# Fitting an antibody to a lysine-rich PH domain

How can a binder grip a surface where small hydrophobic patches lie among flexible, positively charged side chains? It has to cover the patches while leaving nearby charges and backbone groups either solvated or paired. That is the problem posed by this site on the PH domain of Arabidopsis thaliana PH, RCC1 and FYVE domains-containing protein 1.

Target sequence: KKGTQLLKYGRKGKPKFYPFRLSSDEKSLIWISSSGEKRLKLASVSKIVPGQRTAVFQRYLRPEKDYLSFSLLYNGKKKSLDLICKDKVEAEIWIGGLKTLI

Starting antibody Fv: VH: QVQLVQSGAEVKKPGASVKVSCKASGYTSTDGGVNWVRQAPGQGLEWMGWIRPRQGITDYAQKVQGRVTMTADTSTSTAYMDLRSLRSDDTAVYYCARDEAISQILIMTVWGQGTTVTVSS VL: DIVMTQTPLSLSVTPGQPASISCKSSQSVTDSFGVTFLYWYLQKPGQPPQLLIYEGSERASGVPDRFSGSGSGTDFTLKISRVEAEDVGIYYCMQSIRFPYTFGQGTKVEIK

In silico complex, binder last:
């Protein structure tokens, strides 16, 4: 898919927008952080959790954005990637697409 | 390991207010929400509401909406539940329960010892 | 509000025998992505509740493997393969898919 600006929560600091896309073979999620290109293998994701249910999200809870929010649990559920989409159309595309690929 | 210690038992008359405290100690986990759950004598558990301490965001059960205020003091790691206009059917043990992370997901896991509130004329 | 209904409300079990508790919700507590927001708590006599099962089937830390949870959607079951004396208490199912969180009525488990 095209790169899309998603709001990413981290374990430290304020949430920031980063461009997210799928790799050409659709096996990795890719984004460009301040420290360079990051990748997450979709095969390593064990669960997609809707809403702001993770510890990372609870650092800066935004209840009004809950319906646009989701997390990918990976590394044996020891880590999470926590994302908020811009609008409902993007949320449906991303969550639906990731559900199919995972 | 988090422990939650609640304030002591209270005896109140109808129409009065009660404020129960819930202090976290040994805290090393995330700043998760604090739930308040009560249990009338011989009855089941009833969720009253939830507060997110850092932000002060709350959500209250409809049955107590308008009579309850949940607050938190992050500097002392203490949450409070203030229930006003007490009635005899508010007689219950009041528990605080903190969300803690299990596999990155916040789940209502750690419970305080309970605070008995008796409302009688 | 999502209504959680437990059956039976009371069990009397011979030590070493199995026990089974049903919890039905008035609406699905498993979302369209397959994530289940269903929990089981045990309240032993004189104690606050303690978490046994999360996500319908996952045992909390320190919970013996004789406890198992199953089900999805609206129908859930907690099973104790061999009831022991320390399992006495009241068992509650609870949902957190949406506020207000709601509990079942409780199932009292006793040793006979």
């Amino acid at each position: 898919k095209k790169g899309t600006q998603l709001l990413k929560y981290g374990r430290k600091g304020k949430p920031k927008f980063y461009p997210f896309r799928l790799s050409s073979d659709e096996k990795s999620l890719i984004w460009i952080s301040s420290s360079g290109e990051k990748r997450l293998k979709l095969a390593s994701v064990s669960k997609i959790v809707p809403g702001q249910r993770t510890a990372v999200f609870q650092r800066y809870l935004r209840p009004e954005k809950d319906y646009l929010s989701f997390s990918l649990l990976y590394n044996g559920k020891k880590k999470s990637l926590d994302l908020i989409c811009k609008d409902k159309v993007e949320a449906e595309i991303w969550i639906g697409g990731l559900k199919t690929l995972i | 390991q988090v422990q939650l210690v609640q304030s002591g038992a209270e005896v109140k008359k109808p129409g009065a207010s009660v404020k129960v405290s819930c202090k976290a100690s040994g805290y090393t986990s995330t700043d998760g929400g604090v739930n308040w759950v009560r249990q009338a004598p011989g009855q089941g558990l009833e969720w009253m509401g939830w507060i997110r301490p850092r932000q002060g965001i709350t959500d209250y059960a409809q049955k107590v909406q308008g009579r309850v205020t949940m607050t938190a003091d992050t500097s002392t790691s203490t949450a409070y539940m203030d229930l006003r206009s007490l009635r005899s059917d508010d007689t219950a043990v009041y528990y605080c329960a903190r969300d803690e992370a299990i596999s990155q997901i916040l789940i209502m896991t750690v419970w305080g010892q309970g605070t008995t509130v008796t409302v009688s004329s | 509000d999502i209504v959680m209904t437990q059956t039976p409300l009371s069990l009397s079990v011979t030590p070493g025998q199995p026990a089974s508790i049903s919890c039905k919700s008035s609406q699905s507590v498993t979302d369209s992505f397959g994530v289940t927001f269903l929990y089981w708590y045990l309240q032993k006599p004189g104690q606050p509740p303690q978490l046994l099962i999360y996500e319908g089937s996952e045992r909390a830390s320190g919970v013996p493997d004789r406890f198992s949870g199953s089900g999805s959607g609206t129908d859930f079951t907690l099973k104790i393969s061999r009831v022991e004396a320390e399992d006495v208490g009241i068992y509650y199912c609870m949902q957190s898919i949406r506020f207000p969180y709601t509990f079942g009525q409780g199932t009292k488990v006793e040793i006979k």

All structures and binding outcomes here are computed predictions, not measurements. Binder residues are marked HC (heavy chain) or LC (light chain), and unmarked residues belong to the target. Numbering is sequential along each chain. Each trial modifies the baseline, meaning the best design so far.

## HC T30M/I105M

HC T30 in CDR-H1 has no steady target contact, while HC I105 in CDR-H3 rests against V49, R53 and L73. With methionine at both positions, is predicted binding up, down or flat?

Far down. The variant has no reliable bound structure and is dropped. The patch may prefer compact, branched isoleucine to flexible methionine, though either substitution could be responsible.

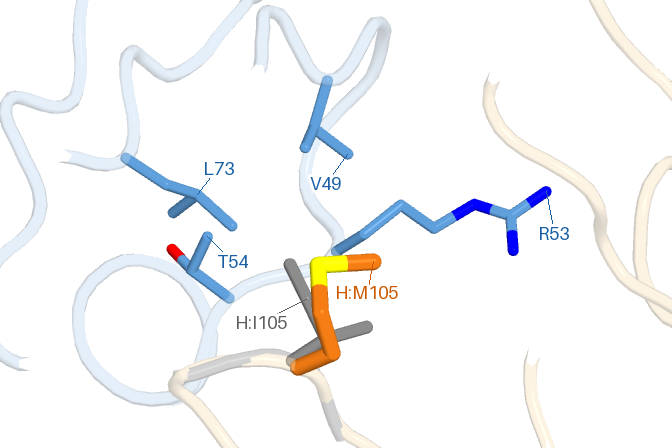
HC I105M beside V49, R53 and L73, with the old side chain gray, the new one orange and target residues blue. Here and below, any dashes link polar atoms that lie close in one sampled model; a bond that most other predictions lack is treated as absent in the text.

## HC Q55Y/I57L

In CDR-H2, HC Q55 lies against Y60 and L61 and hydrogen-bonds to the L61 backbone, while HC I57 touches L61 and P63. Do tyrosine and leucine leave modelled binding better or worse than the baseline's?

Much worse, so the baseline stays. No dependable pose emerges, perhaps because tyrosine cannot reproduce the glutamine amide's hydrogen bond.

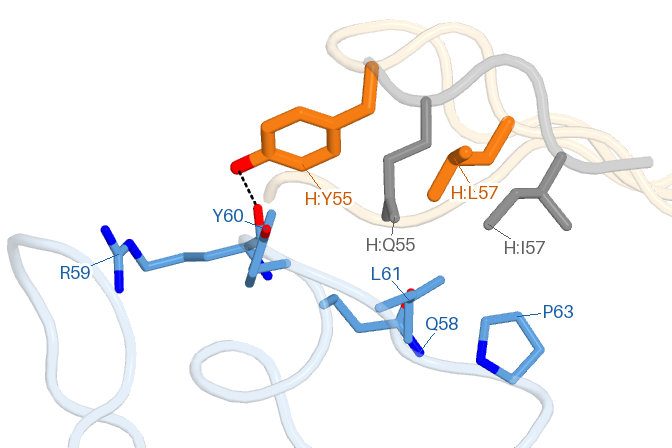
HC Q55Y/I57L near Y60, L61 and P63.

## HC A101W/S103Q/I105Q

In CDR-H3, HC A101 grazes A55, HC S103 meets K77, and HC I105 covers V49, R53 and L73. Is a tryptophan with two glutamines a predicted upgrade for binding?

No, it is a steep downgrade and is discarded. The binder cannot be placed with confidence. Crowding by tryptophan or a polar amide on the hydrophobic patch could explain this.

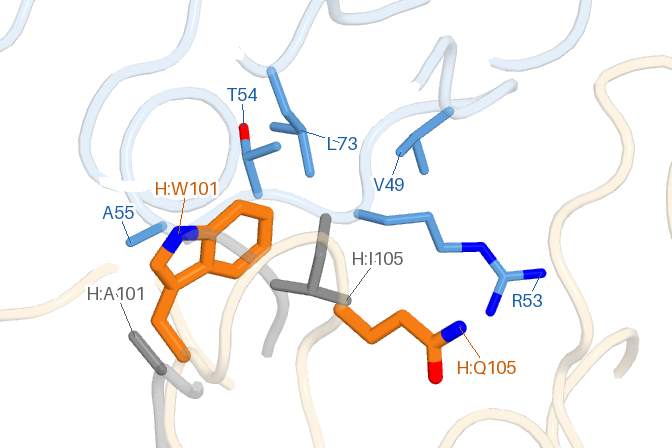
HC A101W/I105Q laid onto the baseline pose near V49, A55 and L73.

## HC R52W/L106Y

HC R52 in CDR-H2 hydrogen-bonds to Q58 and R59 and touches L61. HC L106 in CDR-H3 pairs backbones with R53 and nestles against T54, A55 and Q58. Is the expected effect of two aromatic replacements on affinity positive, negative or null?

Strongly negative, and neither is kept. No convincing complex results, possibly because the rings are too bulky for these neighboring sites.

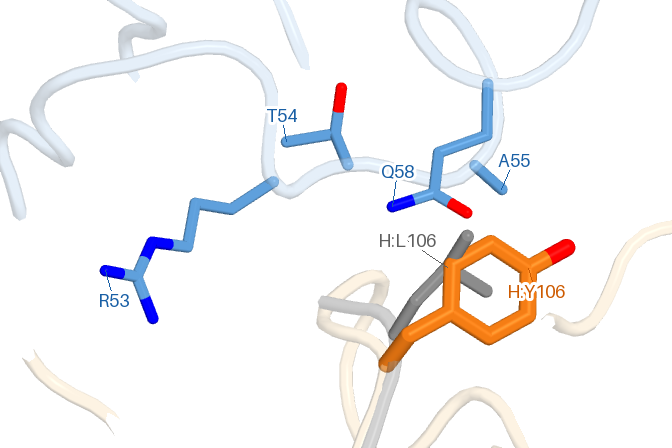
HC L106Y beside R53, T54, A55 and Q58.

## LC F33Y

LC F33 in CDR-L1 sits against P50, I95 and K99. Up, down or flat: how does adding a hydroxyl affect computed binding?

Flat, so phenylalanine stays. Tyrosine touches the same residues, which suggests that the shared ring does the work and the hydroxyl is merely tolerated.

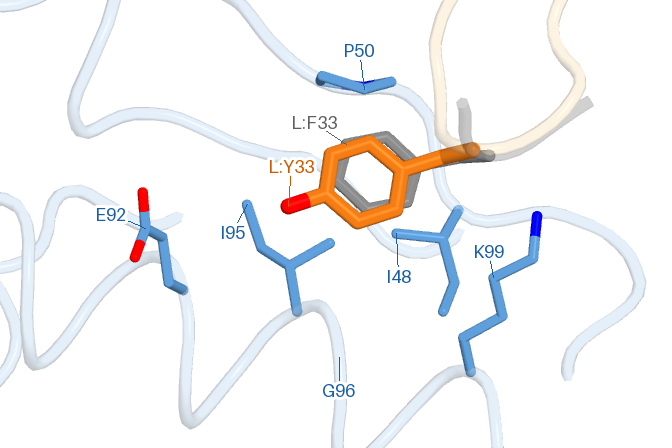
LC F33Y among P50, I95 and K99.

## LC F37W

LC F37, also in CDR-L1, contacts P50 and R53. With tryptophan here, is predicted binding up, down or flat?

Up, and LC F37W joins the baseline. The new ring keeps R53 and trades P50 for V49, while LC V35 also loses touch with P50. The broader indole probably covers the valine and the arginine side chain more effectively.

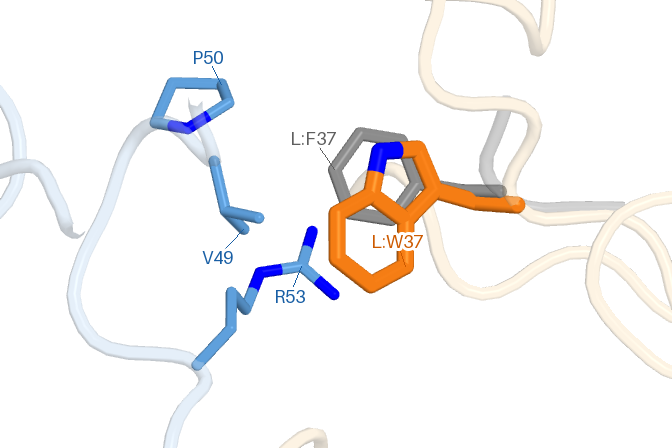
LC F37W next to V49, P50 and R53.

## HC Q55W/A101N and LC S96D

HC Q55 contacts Y60 and bonds to the L61 backbone, HC A101 skims A55, and the backbone of LC S96 in CDR-L3 bonds to R53. Do tryptophan, asparagine and aspartate leave modelled binding better or worse?

Far worse, and all three are dropped. Without a trustworthy pose the cause is uncertain, but losing the HC Q55 amide is a candidate.

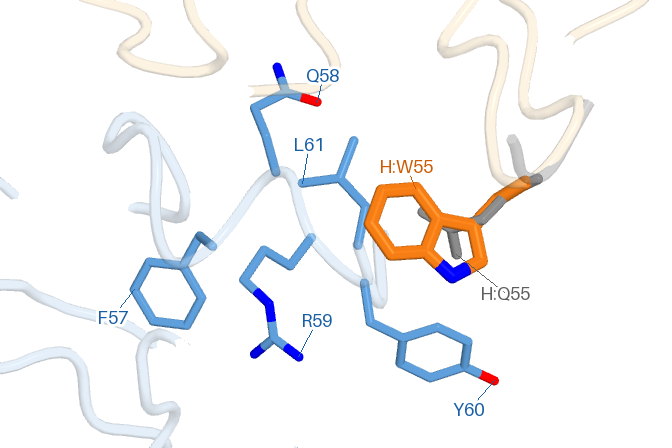
HC Q55W overlaid on the baseline pose near Y60 and L61.

## HC I57L and LC I97M

HC I57 now touches P63, and LC I97 in CDR-L3 hydrogen-bonds to R53 through its backbone. Are leucine and methionine an upgrade over the baseline for predicted binding?

No, they are a downgrade, so both isoleucines remain. Leucine reaches L61 as well as P63, and methionine preserves the backbone bond. These contacts do not explain the decline.

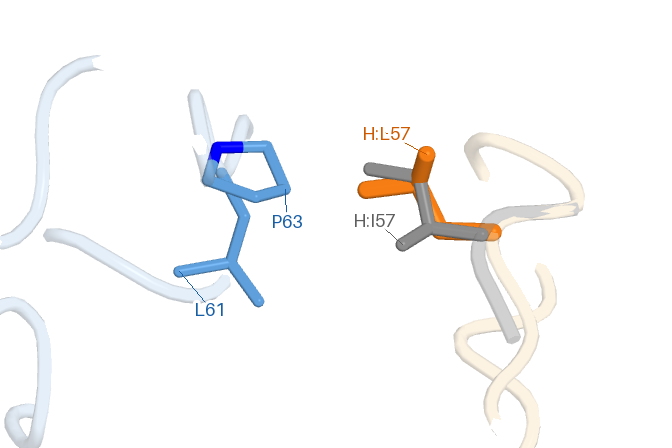
HC I57L beside L61 and P63.

## HC R52T/Q104H and LC S32Y

HC R52 bonds to the Q58 backbone and touches L61. HC Q104 in CDR-H3 bonds to the backbones of A55 and K78 and lies along K78 and K79. In CDR-L1, the LC S32 backbone bonds to K99. Is the computed effect of threonine, histidine and tyrosine on affinity positive, negative or null?

Positive, and all three enter the baseline. Histidine keeps glutamine's contacts, adding packing with L73 and S80 and bonds to the K77 and K79 backbones. Tyrosine retains the backbone bond and leans on K99, while threonine only brushes Q58 and L61. R53 gains a bond from LC S96 and loses that with LC I97. Extra packing or less positive charge facing a basic target may help, but the contributions cannot be separated.

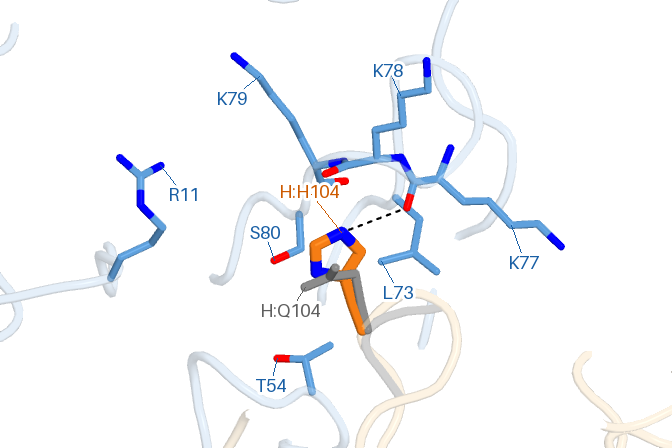
HC Q104H among L73, K77, K78, K79 and S80.

## HC L106Q

HC L106 pairs backbones with R53 and fits against T54, A55 and Q58. Up, down or flat: how does glutamine affect expected binding?

Sharply down, so leucine stays. This substitution alone leaves no credible bound arrangement. Glutamine is similar in size, so the site likely needs leucine's nonpolar surface and shape.

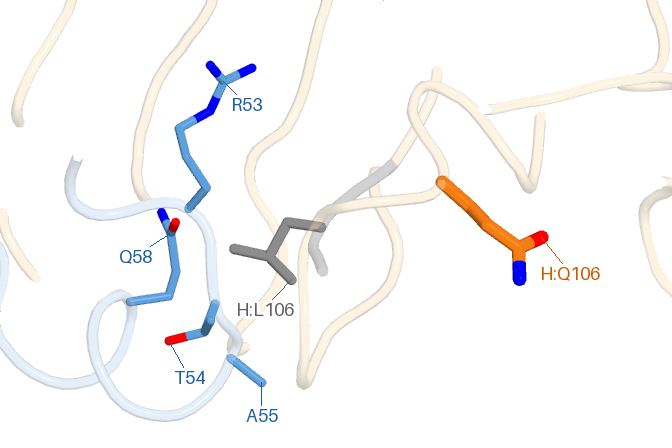
HC L106Q placed on the baseline pose by T54, A55 and Q58.

## HC A101I/I105D

HC A101 makes slight contact with A55, and HC I105 rests on V49 and L73. After changes to isoleucine and aspartate, is predicted binding up, down or flat?

Far down, and the baseline holds. No reliable complex is found. Even on a basic target, burying a carboxylate against hydrocarbon is probably costly, though added bulk at HC position 101 may also matter.

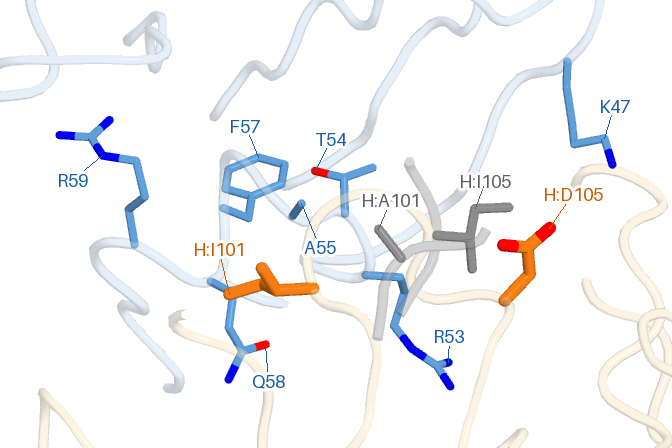
HC A101I/I105D superimposed on the baseline pose near R53, T54 and A55.

## HC G32A

HC G32 in CDR-H1 just reaches Q58. Does alanine leave modelled binding better or worse?

Neither: it looks about equal, and glycine is retained. Alanine also only grazes Q58. The HC D31 backbone gains a hydrogen bond to that residue, with no evident net benefit.

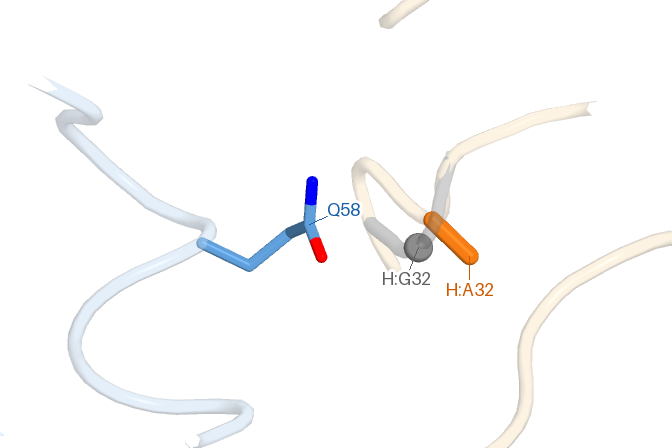
HC G32A next to Q58.

## HC G33E/H104A/L106K

HC G33 in CDR-H1 brushes Q58. HC H104 engages A55, L73 and K77 through S80, and HC L106 meets R53 through A55 and Q58. Are glutamate, alanine and lysine a predicted upgrade for binding?

No, they are a severe downgrade and are set aside. The pose is unresolved. Alanine presumably gives up packing, while lysine puts a charge where even neutral glutamine is poorly tolerated.

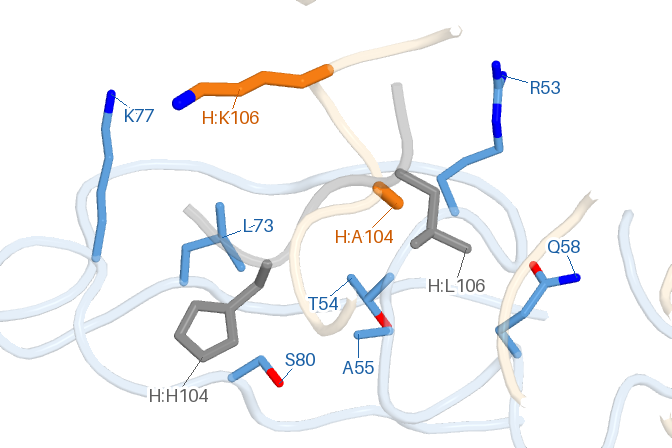
HC H104A/L106K laid onto the baseline pose near A55, Q58, L73 and S80.

## HC Q55M and LC D31V/I97E

HC Q55 touches Y60 and L61 and bonds to the latter's backbone. LC D31 in CDR-L1 meets P50, and LC I97 now only skims R53. Is the expected effect of methionine, valine and glutamate on affinity positive, negative or null?

Negative, so none is kept. Methionine preserves the packing but loses the hydrogen bond, valine still meets P50, and glutamate's backbone bonds to R53. Elsewhere, HC R54 gains contact with R59 and HC I57 with L61, but HC H104 loses its K79 bond, LC Y32 its K99 bond and LC F33 its P50 contact. The losses apparently outweigh the gains.

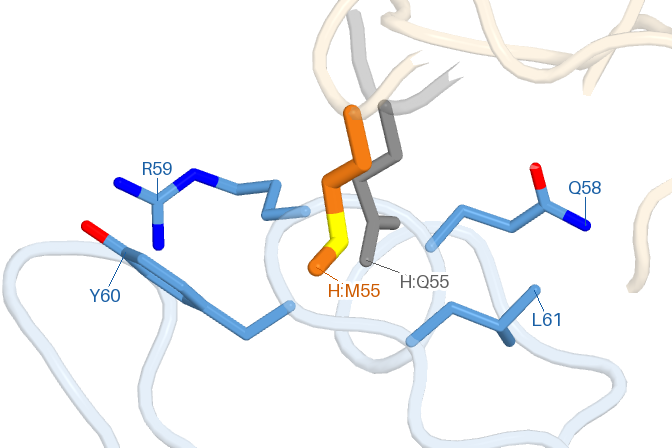
HC Q55M beside Y60 and L61.

## HC Q55L

Here HC Q55, with its Y60 contact and its bond to the L61 backbone, is the only residue changed. Up, down or flat: how does leucine affect computed binding?

Steeply down, and glutamine stays. No well-defined pose remains. Every replacement tried here lacks the amide, which points to its hydrogen bond as important, although the milder result with methionine suggests that shape or context also counts.

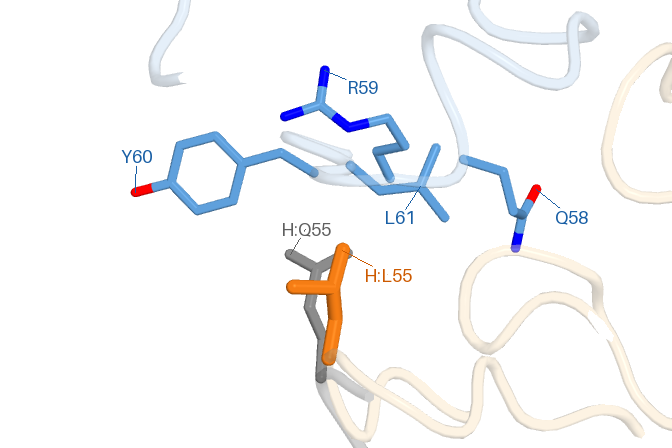
HC Q55L overlaid on the baseline pose by Y60 and L61.

## HC R54Y/Q55F/L106V

HC R54 in CDR-H2 lightly touches R59, HC Q55 holds Y60 and L61, and HC L106 lies against T54, A55 and Q58. With tyrosine, phenylalanine and valine, is predicted binding up, down or flat?

Far down, leaving the baseline unchanged. The binder finds no convincing placement. Phenylalanine lacks the amide and valine has less reach than leucine, so two sensitive positions may suffer together.

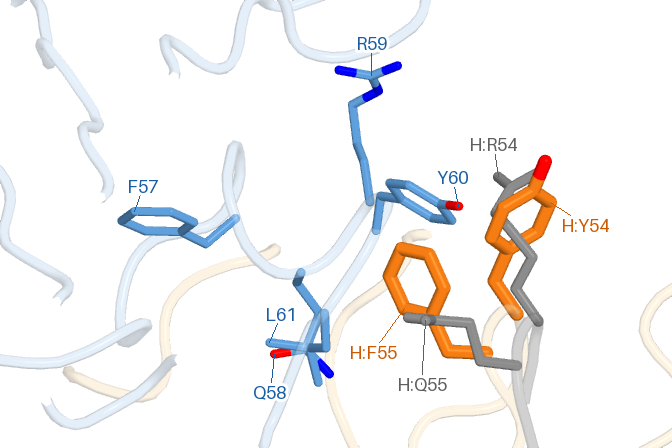
HC R54Y/Q55F placed on the baseline pose near R59, Y60 and L61.

## HC S103D/H104Q

HC S103 touches K77. HC H104 lies against L73 and K78 through S80, bonding to the backbones of A55 and K77 through K79. Do aspartate and a return to glutamine leave modelled binding better or worse?

Better, and both are adopted. Aspartate still touches K77. Glutamine keeps the packing and the A55 and K78 bonds but gives up the others. HC I105 loses V49, and R53 trades a bond with LC S96 for one with LC I97. Attraction between aspartate and the nearby lysines is a plausible cause, though no salt bridge appears and neither substitution is tested alone.

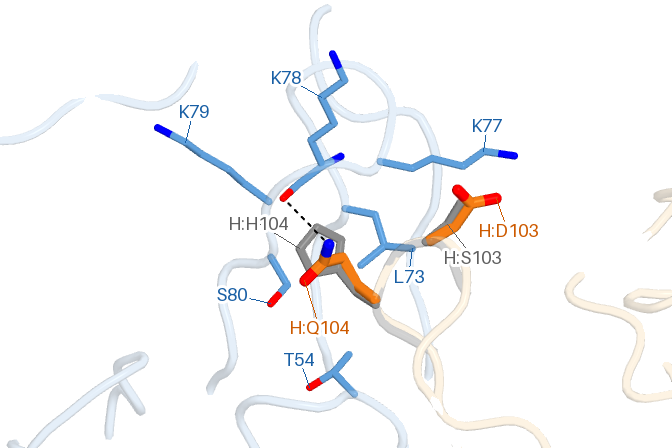
HC S103D/H104Q beside L73, K77, K78, K79 and S80.

## What this target asks of a binder

The best design carries HC R52T/S103D and LC S32Y/F37W, with HC Q104 restored, and its predicted binding is far better than the starting design's.

Final sequence: VH: QVQLVQSGAEVKKPGASVKVSCKASGYTSTDGGVNWVRQAPGQGLEWMGWITPRQGITDYAQKVQGRVTMTADTSTSTAYMDLRSLRSDDTAVYYCARDEAIDQILIMTVWGQGTTVTVSS VL: DIVMTQTPLSLSVTPGQPASISCKSSQSVTDYFGVTWLYWYLQKPGQPPQLLIYEGSERASGVPDRFSGSGSGTDFTLKISRVEAEDVGIYYCMQSIRFPYTFGQGTKVEIK

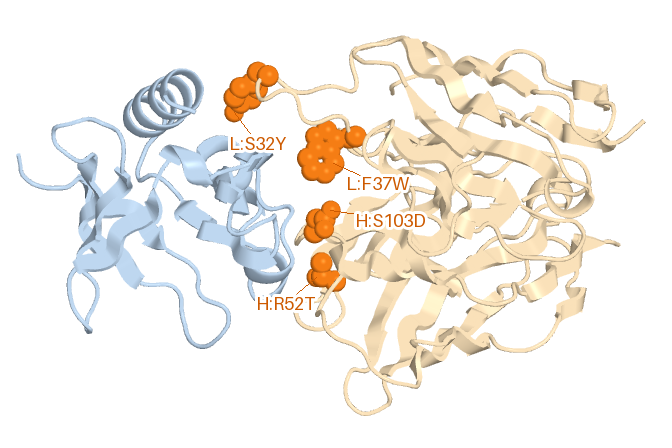
The final complex, with the target pale blue, the binder pale orange and side chains that differ from the start as orange spheres.

In CDR-H3, the predictions favor leucine at HC 106 against T54, A55 and Q58 and, less certainly, isoleucine at HC 105 against L73. Glutamine or histidine at HC 104 can bond to the backbone of the lysine-rich stretch, and the best design pairs glutamine with aspartate at HC 103. In CDR-H2, they favor glutamine at HC 55 for the L61 backbone and accept a small threonine at HC 52.

On the light chain, they favor tryptophan at LC 37 over V49 and R53, the only gain traced to a single substitution. Phenylalanine and tyrosine serve about equally at LC 33, and tyrosine fits at LC 32. LC E55 keeps a salt bridge with K47, while the CDR-L3 backbone holds R53.

The predictions argue against replacing the amide at HC 55 with a hydrophobic group or making HC 106 polar. Combined substitutions also caution against resizing HC 106, enlarging HC 101, or putting a polar or charged side chain at HC 105.